Researcher: Let's begin with the target's surface. What does this binder cover?

Modeller: The target is an iron transporter from Gammaproteobacteria, and the sequence may be only one domain of it. The binder, a small protein of 71 residues, lays two helices over a face made mostly of strands. Loops border that face, and a short helical stretch offers an exposed aromatic ring. So there are greasy patches to cover, with polar and charged groups between them.

Researcher: These are the sequences, each numbered from its own first residue.

Target: MKYLKLGLLSAFSSLLPTMVSAADVEIGTVEQAGMEIVAVYIQPVTMAPMLPGGSNEADIHLEADIHALKDNQHGFSEGDWVPYLGIAYTINKVGSDWSTTGSFMPMVASDGPHYARNIKLDGAGKYTLRYNISPPPFNGLYRHTDKETGVVDWWQPFDLEWNFTYVGIGKKGGY

Starting binder: RELSDEEYDELLEAYLAYFRSQEAFFREYQRLYKTGSLKEDGEGQRNLRRLYNQYQKDMAEYFRLYEEYKR

The predicted pose of the binder on its target:
């Protein structure tokens, strides 16, 4: 790379592509209710329409990546994204009274649809994460009930809970 | 434990209330963002604060019912 070999840190030297990878930080995975449910975060992203907690104000982009299991009984095929879910999160910082609660919104990225929200945390530390997951009828999904084409009734809302450690950004461009 | 039919319906109603108040808050946020008014003191910020408070109140009621009924 010609620009790096000249040893300059000018704006032009920053034109060399460097592999800046953002690695997913998986918090946990659960199989429940015919779904694989993954809690994971990356760096904050921008989105449209704009939501509170845009990338400038957030520390993480928290995701619930939810896809149907092989044995799903609600008409989804293995690996299908499960739409119409209601997902509320609660995050508490261990050893503190700090807490935040909100809802994920469905959104789409280049790798497909997911549920997510940009979140502002309270610095580095240990946190608990709770997802409260509500079934698709809460958001208006209908199901067939006849013998030939019907699916089983929906599950009721449930919680999932994990712990995670957020190490902080440390400096710009890091997790 | 499973919710009774009555508990399920009440929880669903609480969910819909907080969903609607969340939508109202997000729509006002997006309106102010689009017009460049998000950080301006005035009626927009007062309205945004009122909508945020309602959304937080409705979400808290949903969780209160969920916690009460799951036990």
């Amino acid at each position: 790379m010609k620009y790096l070999k000249l040893g300059l840190l000018s704006a032009f030297s920053s034109l060399l592509p460097t592999m800046v990878s953002a690695a997913d930080v998986e918090i946990g995975t659960v199989e429940q209710a015919g779904m694989e449910i993954v809690a994971v975060y990356i760096q904050p992203v921008t989105m449209a329409p704009m939501l509170p907690g845009g990338s400038n104000e957030a520390d993480i982009h928290l995701e619930a990546d939810i896809h149907a299991l092989k044995d799903n009984q609600h008409g989804f095929s293995e690996g299908d994204w499960v739409p119409y879910l209601g997902i509320a999160y609660t995050i508490n910082k261990v050893g503190s009274d700090w807490s935040t609660t909100g809802s994920f919104m469905p959104m789409v990225a280049s790798d497909g649809p997911h549920y997510a929200r940009n979140i502002k945390l309270d610095g580095a530390g240990k946190y608990t994460l709770r997802y409260n997951i509500s079934p698709p009828p809460f958001n208006g999904l209908y199901r067939h009930t006849d013998k030939e084409t019907g699916v089983v009734d929906w599950w009721q809302p449930f919680d999932l809970e994990w712990n995670f450690t957020y190490v902080g950004i440390g400096k710009k461009g890091g997790y | 434990r499973e919710l009774s039919d009555e508990e399920y319906d009440e929880l669903l109603e609480a969910y819909l209330a907080y969903f609607r108040s969340q939508e109202a808050f997000f729509r006002e946020y997006q309106r102010l963002y689009k017009t460049g008014s998000l950080k301006e003191d005035g009626e927009g910020q007062r309205n945004l604060r009122r909508l945020y408070n309602q959304y937080q109140k409705d979400m808290a009621e949903y969780f209160r019912l969920y916690e009460e009924y799951k036990r």

How do the two fit together, and how far can we trust the picture?

Modeller: Nothing here is measured. The structures are computed, and so is every verdict on binding, which reflects how favourably a structure prediction model rates the interface. In the starting model, the binder's helix 1 runs from the target's Phe138, past Ser103, to the loop at Pro49 to Pro52. Its Tyr8, Leu12 and Tyr15 sit near Phe138, while Phe25, Phe26, Tyr29 and Tyr33 cover the loop. Helix 2 brings Met59, Tyr62, Phe63, Tyr66 and Glu67 to the strands, and Glu67 forms a salt bridge with the target's Arg130. This design is the first parent, and an edit joins the parent only if it is predicted to improve it.

Researcher: The first round takes Tyr8, early in helix 1. How does Y8K alter the way the binder recognises the target?

Modeller: Predicted recognition worsens, so the parent stays as it is. Tyr8 packs against the target's Phe138 and Gln156. Lys8 loses Phe138 and only grazes Gln156. Tyr66 gains a hydrogen bond to Asp159, but the binder's Leu3 loses its backbone hydrogen bond to Gln156. The likely reason is that a flexible, charged chain replaces an aromatic ring beside another ring.

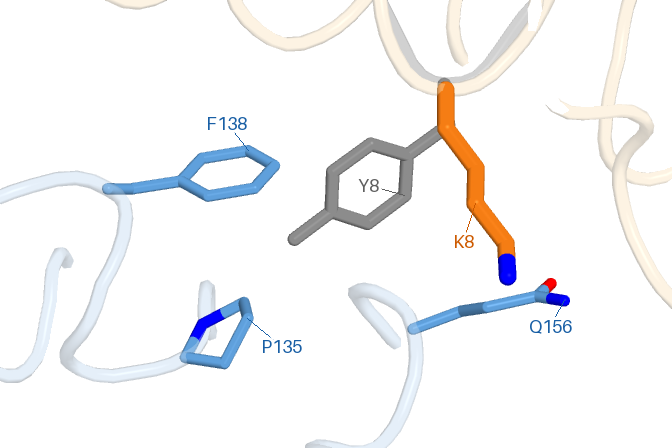
Close-up of Y8K, with the old side chain in gray, the new one in orange and the target's Pro135, Phe138 and Gln156 in blue. These views use one predicted model apiece and draw its polar contacts as dashes; the text goes by what most predictions agree on, which may be fewer bonds.

Researcher: The next round changes two helix 1 positions: Leu12, over Phe138, and Tyr29, over the proline-rich loop. Can L12V+Y29I be regarded as beneficial for engagement of the target?

Modeller: No, the pair is predicted to be strongly detrimental, and the parent is kept. Before the change, Leu12 packs on the target's Phe138, and Tyr29 covers Met50, Leu51 and Pro52. Afterwards the model can't settle on a trustworthy placement, so there are no new contacts to compare. Both replacements are smaller, which may leave the two patches poorly filled, but the round can't say which edit does the harm.

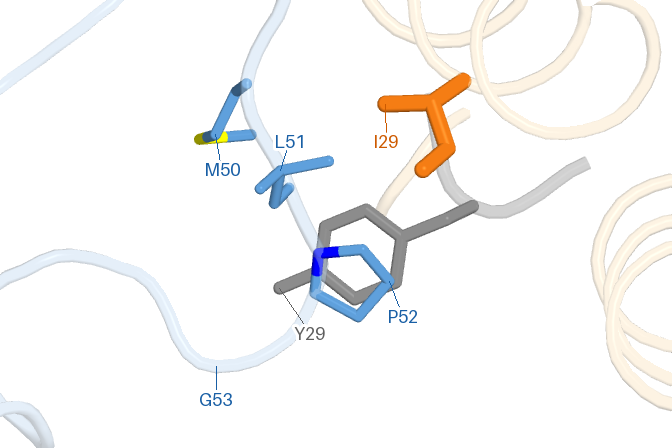
Close-up of Y29I beside the target's Met50, Leu51, Pro52 and Gly53.

Researcher: Now Tyr8 becomes leucine while Tyr15, one of its neighbours around Phe138, becomes arginine. Does Y8L+Y15R favour binding or disfavour it?

Modeller: It disfavours predicted binding, and by a wide margin, so the parent is unchanged. Leu8 keeps Gln156 but loses Phe138. Tyr15 packs on the target's Gly86, Phe138 and Asn139 and hydrogen-bonds to Asn139; Arg15 keeps only the packing on Phe138. A plausible reading is that the patch loses aromatic cover, though the two edits can't be judged separately.

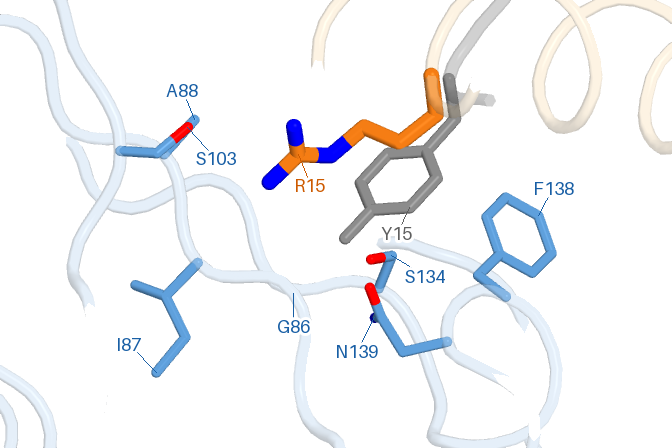
Close-up of Y15R, with the target's Gly86, Ile87, Ala88, Ser103, Ser134, Phe138 and Asn139.

Researcher: Over to helix 2, where Phe63 faces the strands. I'm curious whether F63L leaves the target bound more firmly than the parent does.

Modeller: Yes, more firmly, according to the prediction, and F63L joins the parent. Phe63 packs on the target's Ala88, Arg130 and Asn132, while Leu63 keeps only Asn132. Elsewhere, Tyr15 now packs on Ser134 and Tyr55 hydrogen-bonds to Ser103, both to its side chain and to its backbone, though Tyr18 gives up its own bond to Ser103. Perhaps the smaller side chain lets its surroundings settle better, since its own contacts shrink.

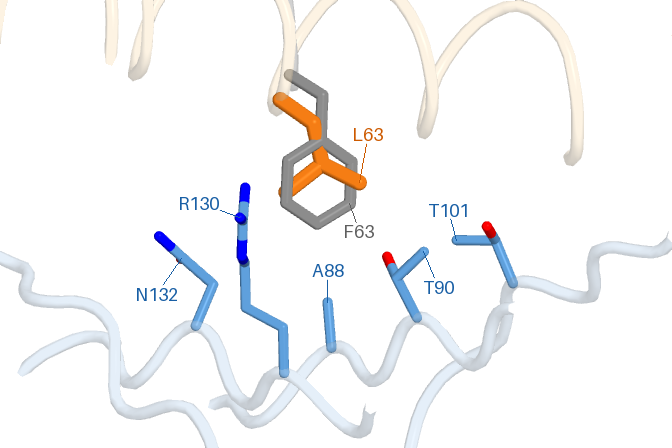
Close-up of F63L, with the target's Ala88, Thr90, Thr101, Arg130 and Asn132.

Researcher: With Leu63 in place, we return to position 12, this time with a charged residue. Is the L12K variant better, worse or the same as the parent for binding the target?

Modeller: Better, by prediction, and L12K is carried forward too. Leu12 packs on the target's Phe138, and so does Lys12. Met59, on helix 2, also picks up packing on Ser103. Lysine's long carbon chain can probably cover the ring while its charge stays in water, but the contacts alone barely account for the gain.

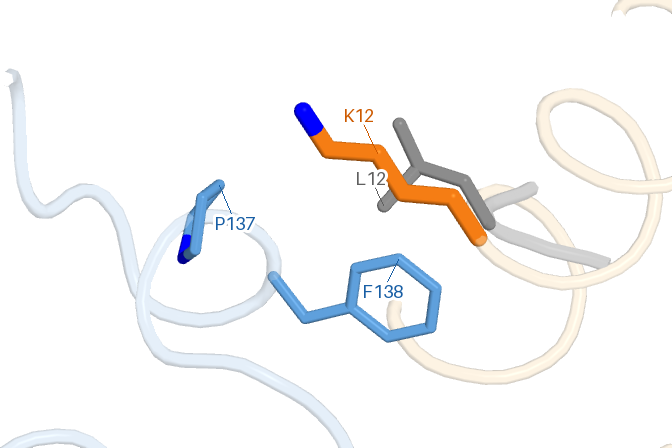
Close-up of L12K beside the target's Pro137 and Phe138.

Researcher: Gln22, midway along helix 1, hydrogen-bonds to the target's Ser103. How does Q22E alter recognition?

Modeller: Predicted recognition is essentially unchanged, so glutamine stays. Glu22 keeps the bond to Ser103 and adds a salt bridge with the target's Arg117. Meanwhile, Tyr55 loses its hydrogen bond to the backbone of Ser103. The new charge pairing makes chemical sense, and the lost bond may offset it.

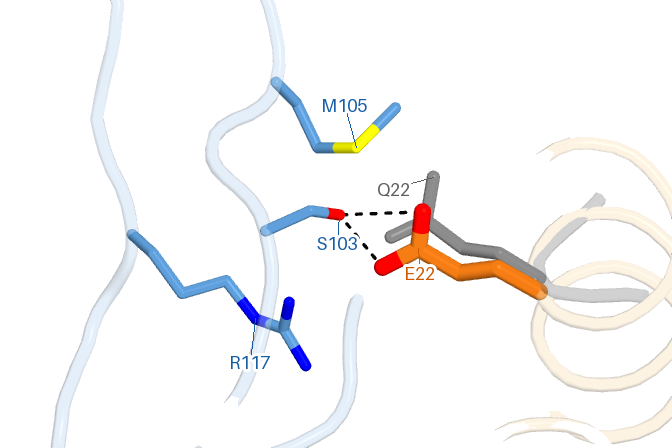
Close-up of Q22E, with the target's Ser103, Met105 and Arg117.

Researcher: Phe19 is on helix 1 as well, close to the target's Asn139 but hardly touching it. Can F19K be regarded as beneficial?

Modeller: No, it looks inconsequential in the prediction, and the parent keeps Phe19. The phenylalanine makes only slight contact with Asn139, and Lys19 makes equally slight contact with Phe104 and Met105. Neither side chain has much of a grip on the target, which probably explains the indifference.

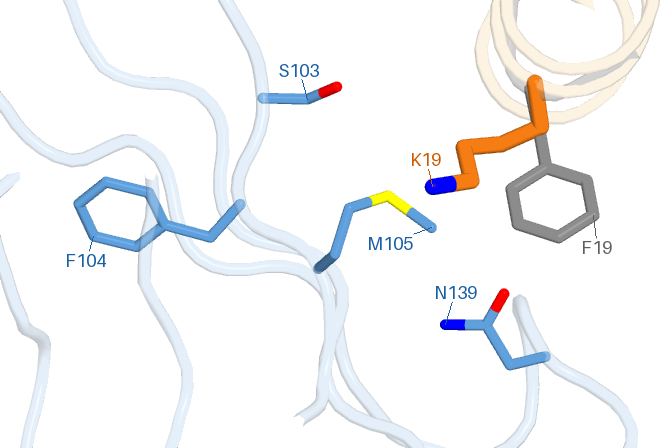
Close-up of F19K near the target's Ser103, Phe104, Met105 and Asn139.

Researcher: Tyr62 is in the middle of helix 2's contact face. Does Y62K favour binding or disfavour it?

Modeller: It strongly disfavours predicted binding, and Tyr62 stays. The tyrosine packs on the target's Asn132 and hydrogen-bonds to both Asn132 and Ser134. With lysine, the model finds no reliable arrangement, so the new contacts can't be read. Lysine lacks the aromatic ring, which may be what this spot misses.

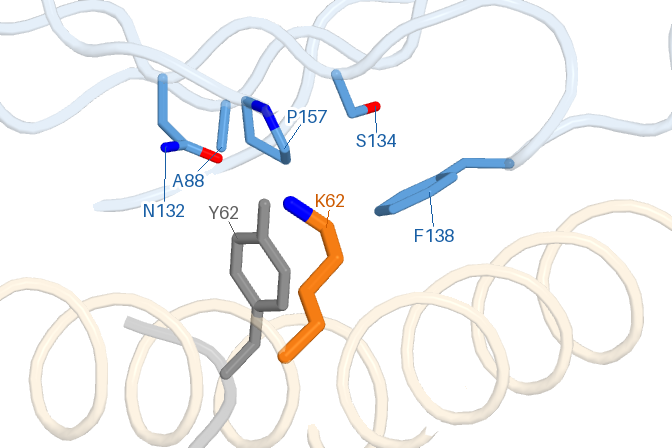
Close-up of Y62K, with the target's Ala88, Asn132, Ser134, Phe138 and Pro157.

Researcher: Leu11, on helix 1, packs on the target's Pro157. I'd like to know whether L11Y leaves the target held more firmly than the parent does.

Modeller: No, far less firmly, the model predicts, so leucine remains. On paper Tyr11 does more: it keeps Pro157, packs on Phe138 and hydrogen-bonds to Asn132. But Tyr8 loses its packing on Gln156, Tyr15 its packing on Ser134, and Tyr55 its bond to the backbone of Ser103. The bulkier ring may be disturbing its neighbours.

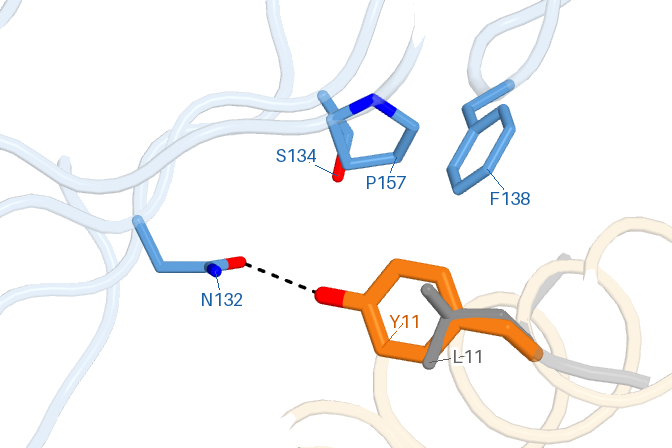
Close-up of L11Y, with the target's Asn132, Ser134, Phe138 and Pro157.

Researcher: Phe26 belongs to the group covering the proline-rich loop. Is the F26L variant better, worse or the same as the parent?

Modeller: About the same, as far as the prediction can tell, and phenylalanine stays. Phe26 packs on the target's Leu51, Pro52, Met105 and Arg117. Leu26 keeps the first three and loses Arg117, while Met59 loses its packing on Ser103. Leucine is still greasy enough, it seems, to cover most of this patch.

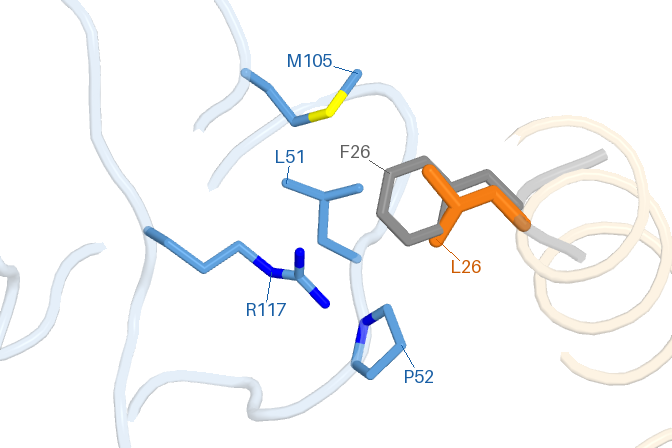
Close-up of F26L, with the target's Leu51, Pro52, Met105 and Arg117.

Researcher: Position 11 comes up once more, with a ring that has no hydroxyl. How does L11F alter recognition?

Modeller: Predicted recognition worsens sharply, and Leu11 is retained. Phe11 keeps the target's Pro157 and adds Phe138. Leu63 shifts its packing from Asn132 to Thr101, Tyr66 gains packing on Asn132, and Phe26 loses Arg117. Tyr55 loses its bond to the backbone of Ser103, and Lys70 ends up near the like-charged Arg130. As with tyrosine, size is the likely problem, because the ring gains contacts of its own while others are lost.

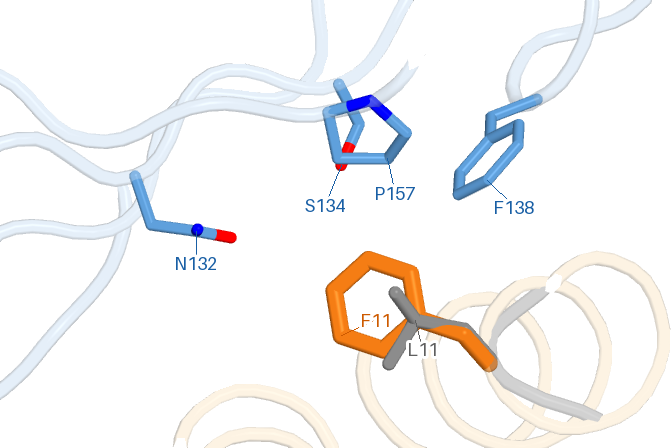
Close-up of L11F, with the target's Asn132, Ser134, Phe138 and Pro157.

Researcher: This round pairs two helix 2 edits: Met59, over Thr101 and Gly102, and Tyr66, beside Pro157. Can M59L+Y66F be regarded as beneficial?

Modeller: Yes, the pair is predicted to be beneficial, and both edits enter the parent. Leu59 keeps the target's Thr101 and Gly102 but drops Ser103. Phe66 still packs on Pro157, Phe158 and Asp159, though without tyrosine's hydroxyl it loses the hydrogen bond to the backbone of Asp159. The contacts show no gain that would explain the result, and the credit can't be divided between the two.

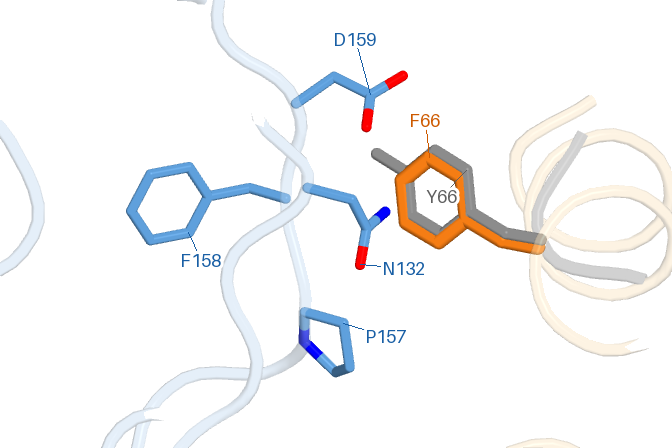
Close-up of Y66F, with the target's Asn132, Pro157, Phe158 and Asp159.

Researcher: The parent now carries F63L, L12K, M59L and Y66F. Against that background, does F19K favour binding or disfavour it?

Modeller: Neither, it seems; the predicted difference is negligible, and Phe19 stays. The contacts match those seen on the earlier parent: Phe19 brushes Asn139, and Lys19 brushes Phe104 and Met105. This still looks like a position at the margin of the interface.

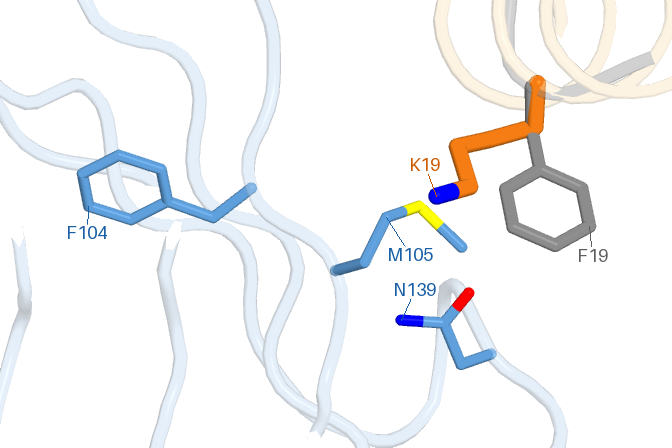
Close-up of F19K on the newer parent, near the target's Phe104, Met105 and Asn139.

Researcher: Glu67, on helix 2, pairs with the target's Arg130 but is also close to Asp159. Does E67D leave the target bound more firmly than the parent does?

Modeller: No, just about as firmly, by prediction, so glutamate stays. Asp67 keeps the salt bridge with Arg130 and the same uneasy closeness to the like-charged Asp159. Both residues carry the same negative charge, which fits the lack of change.

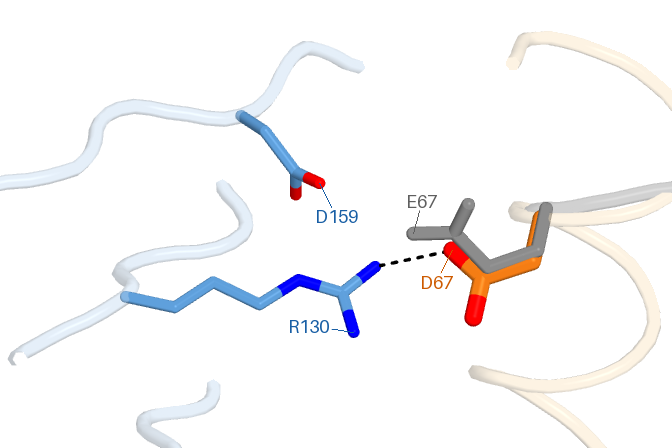
Close-up of E67D between the target's Arg130 and Asp159.

Researcher: Can you tell me whether F26L, tried on the current parent, is better, worse or the same for binding?

Modeller: About the same, the model suggests, and Phe26 remains. Leu26 again covers the target's Leu51, Pro52 and Met105 without reaching Arg117. The packing on Arg117 therefore seems to add little, perhaps because the greasy contacts do most of the work here.

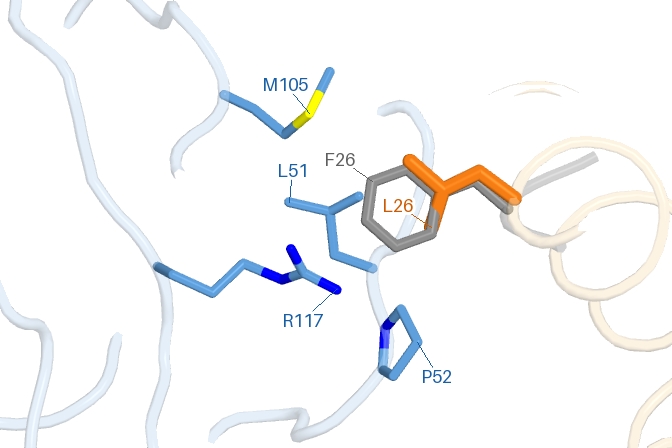
Close-up of F26L on the newer parent, with the target's Leu51, Pro52, Met105 and Arg117.

Researcher: Leu3 sits in the loop before helix 1, against the target's Gln156. How does L3I alter recognition?

Modeller: Hardly at all, in the prediction, so leucine stays. Ile3 keeps both the packing on Gln156 and the hydrogen bond made by the binder's own backbone. Tyr8 loses its packing on Gln156, with no clear effect. The two side chains are alike in size and greasiness, and a backbone bond need not depend on either.

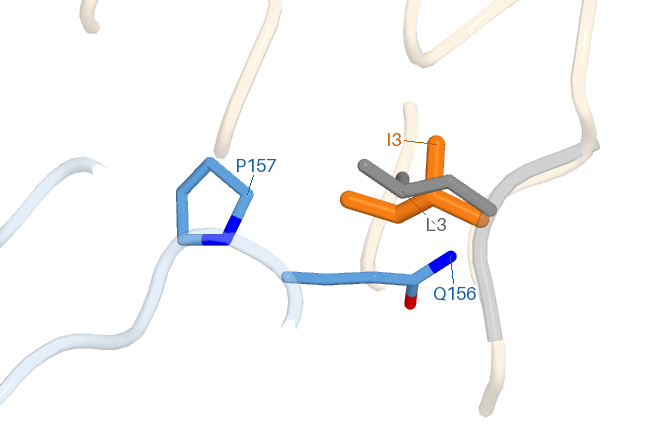
Close-up of L3I beside the target's Gln156 and Pro157.

Researcher: That was the last round. Which design stands as the overall best?

Modeller: The parent from the M59L+Y66F round, which carries F63L, L12K, M59L and Y66F. It is predicted to bind far better than the starting design, though whether it binds in reality is unknown.

Final binder: RELSDEEYDELKEAYLAYFRSQEAFFREYQRLYKTGSLKEDGEGQRNLRRLYNQYQKDLAEYLRLFEEYKR

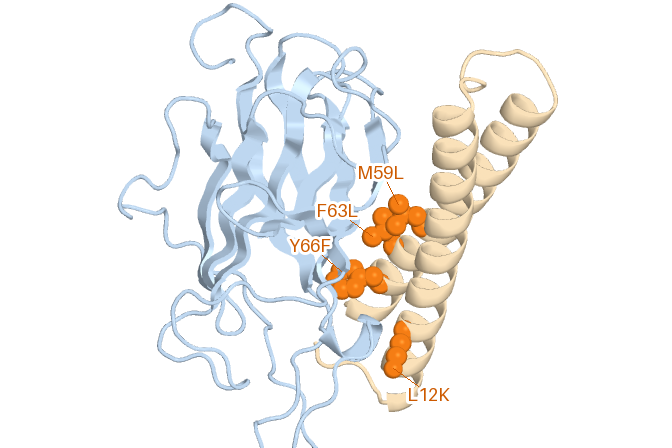
The whole final complex, with the target in pale blue, the binder in pale orange and the side chains that differ from the start as orange spheres.

Researcher: So what does this target want from a binder?

Modeller: The predictions favour aromatic cover over Phe138. Tyrosine at position 8 is favoured over lysine, and Tyr15 is worth keeping, although its arginine swap was only tried alongside Y8L. Position 12 favours a long lysine over leucine; valine looks poor, but it was only tried together with Y29I.

On the loop from Pro49 to Pro52, the binder needs greasy side chains. Phenylalanine and leucine serve about equally at position 26, and Tyr29 is best left alone, with the same doubt about its paired edit. In the middle, Gln22 and Tyr55 supply hydrogen bonds to Ser103, and glutamate can stand in for Gln22.

On helix 2, Tyr62 should stay aromatic and polar rather than become lysine. Leucine is favoured over phenylalanine at position 63. Leu59 and Phe66 do well as a pair, with their separate shares unknown. Position 67 wants a negative charge for Arg130, and either acidic residue will do.

The main things to avoid are an aromatic ring at position 11, where leucine is favoured, and lysine in place of the tyrosines at 8 and 62. Positions 3 and 19 tolerate the swaps tried, so they offer little to gain from those. The broader lesson is that more contacts don't guarantee a better prediction: both rings at position 11 add contacts and fare far worse, while Leu63 has fewer of its own and fares better.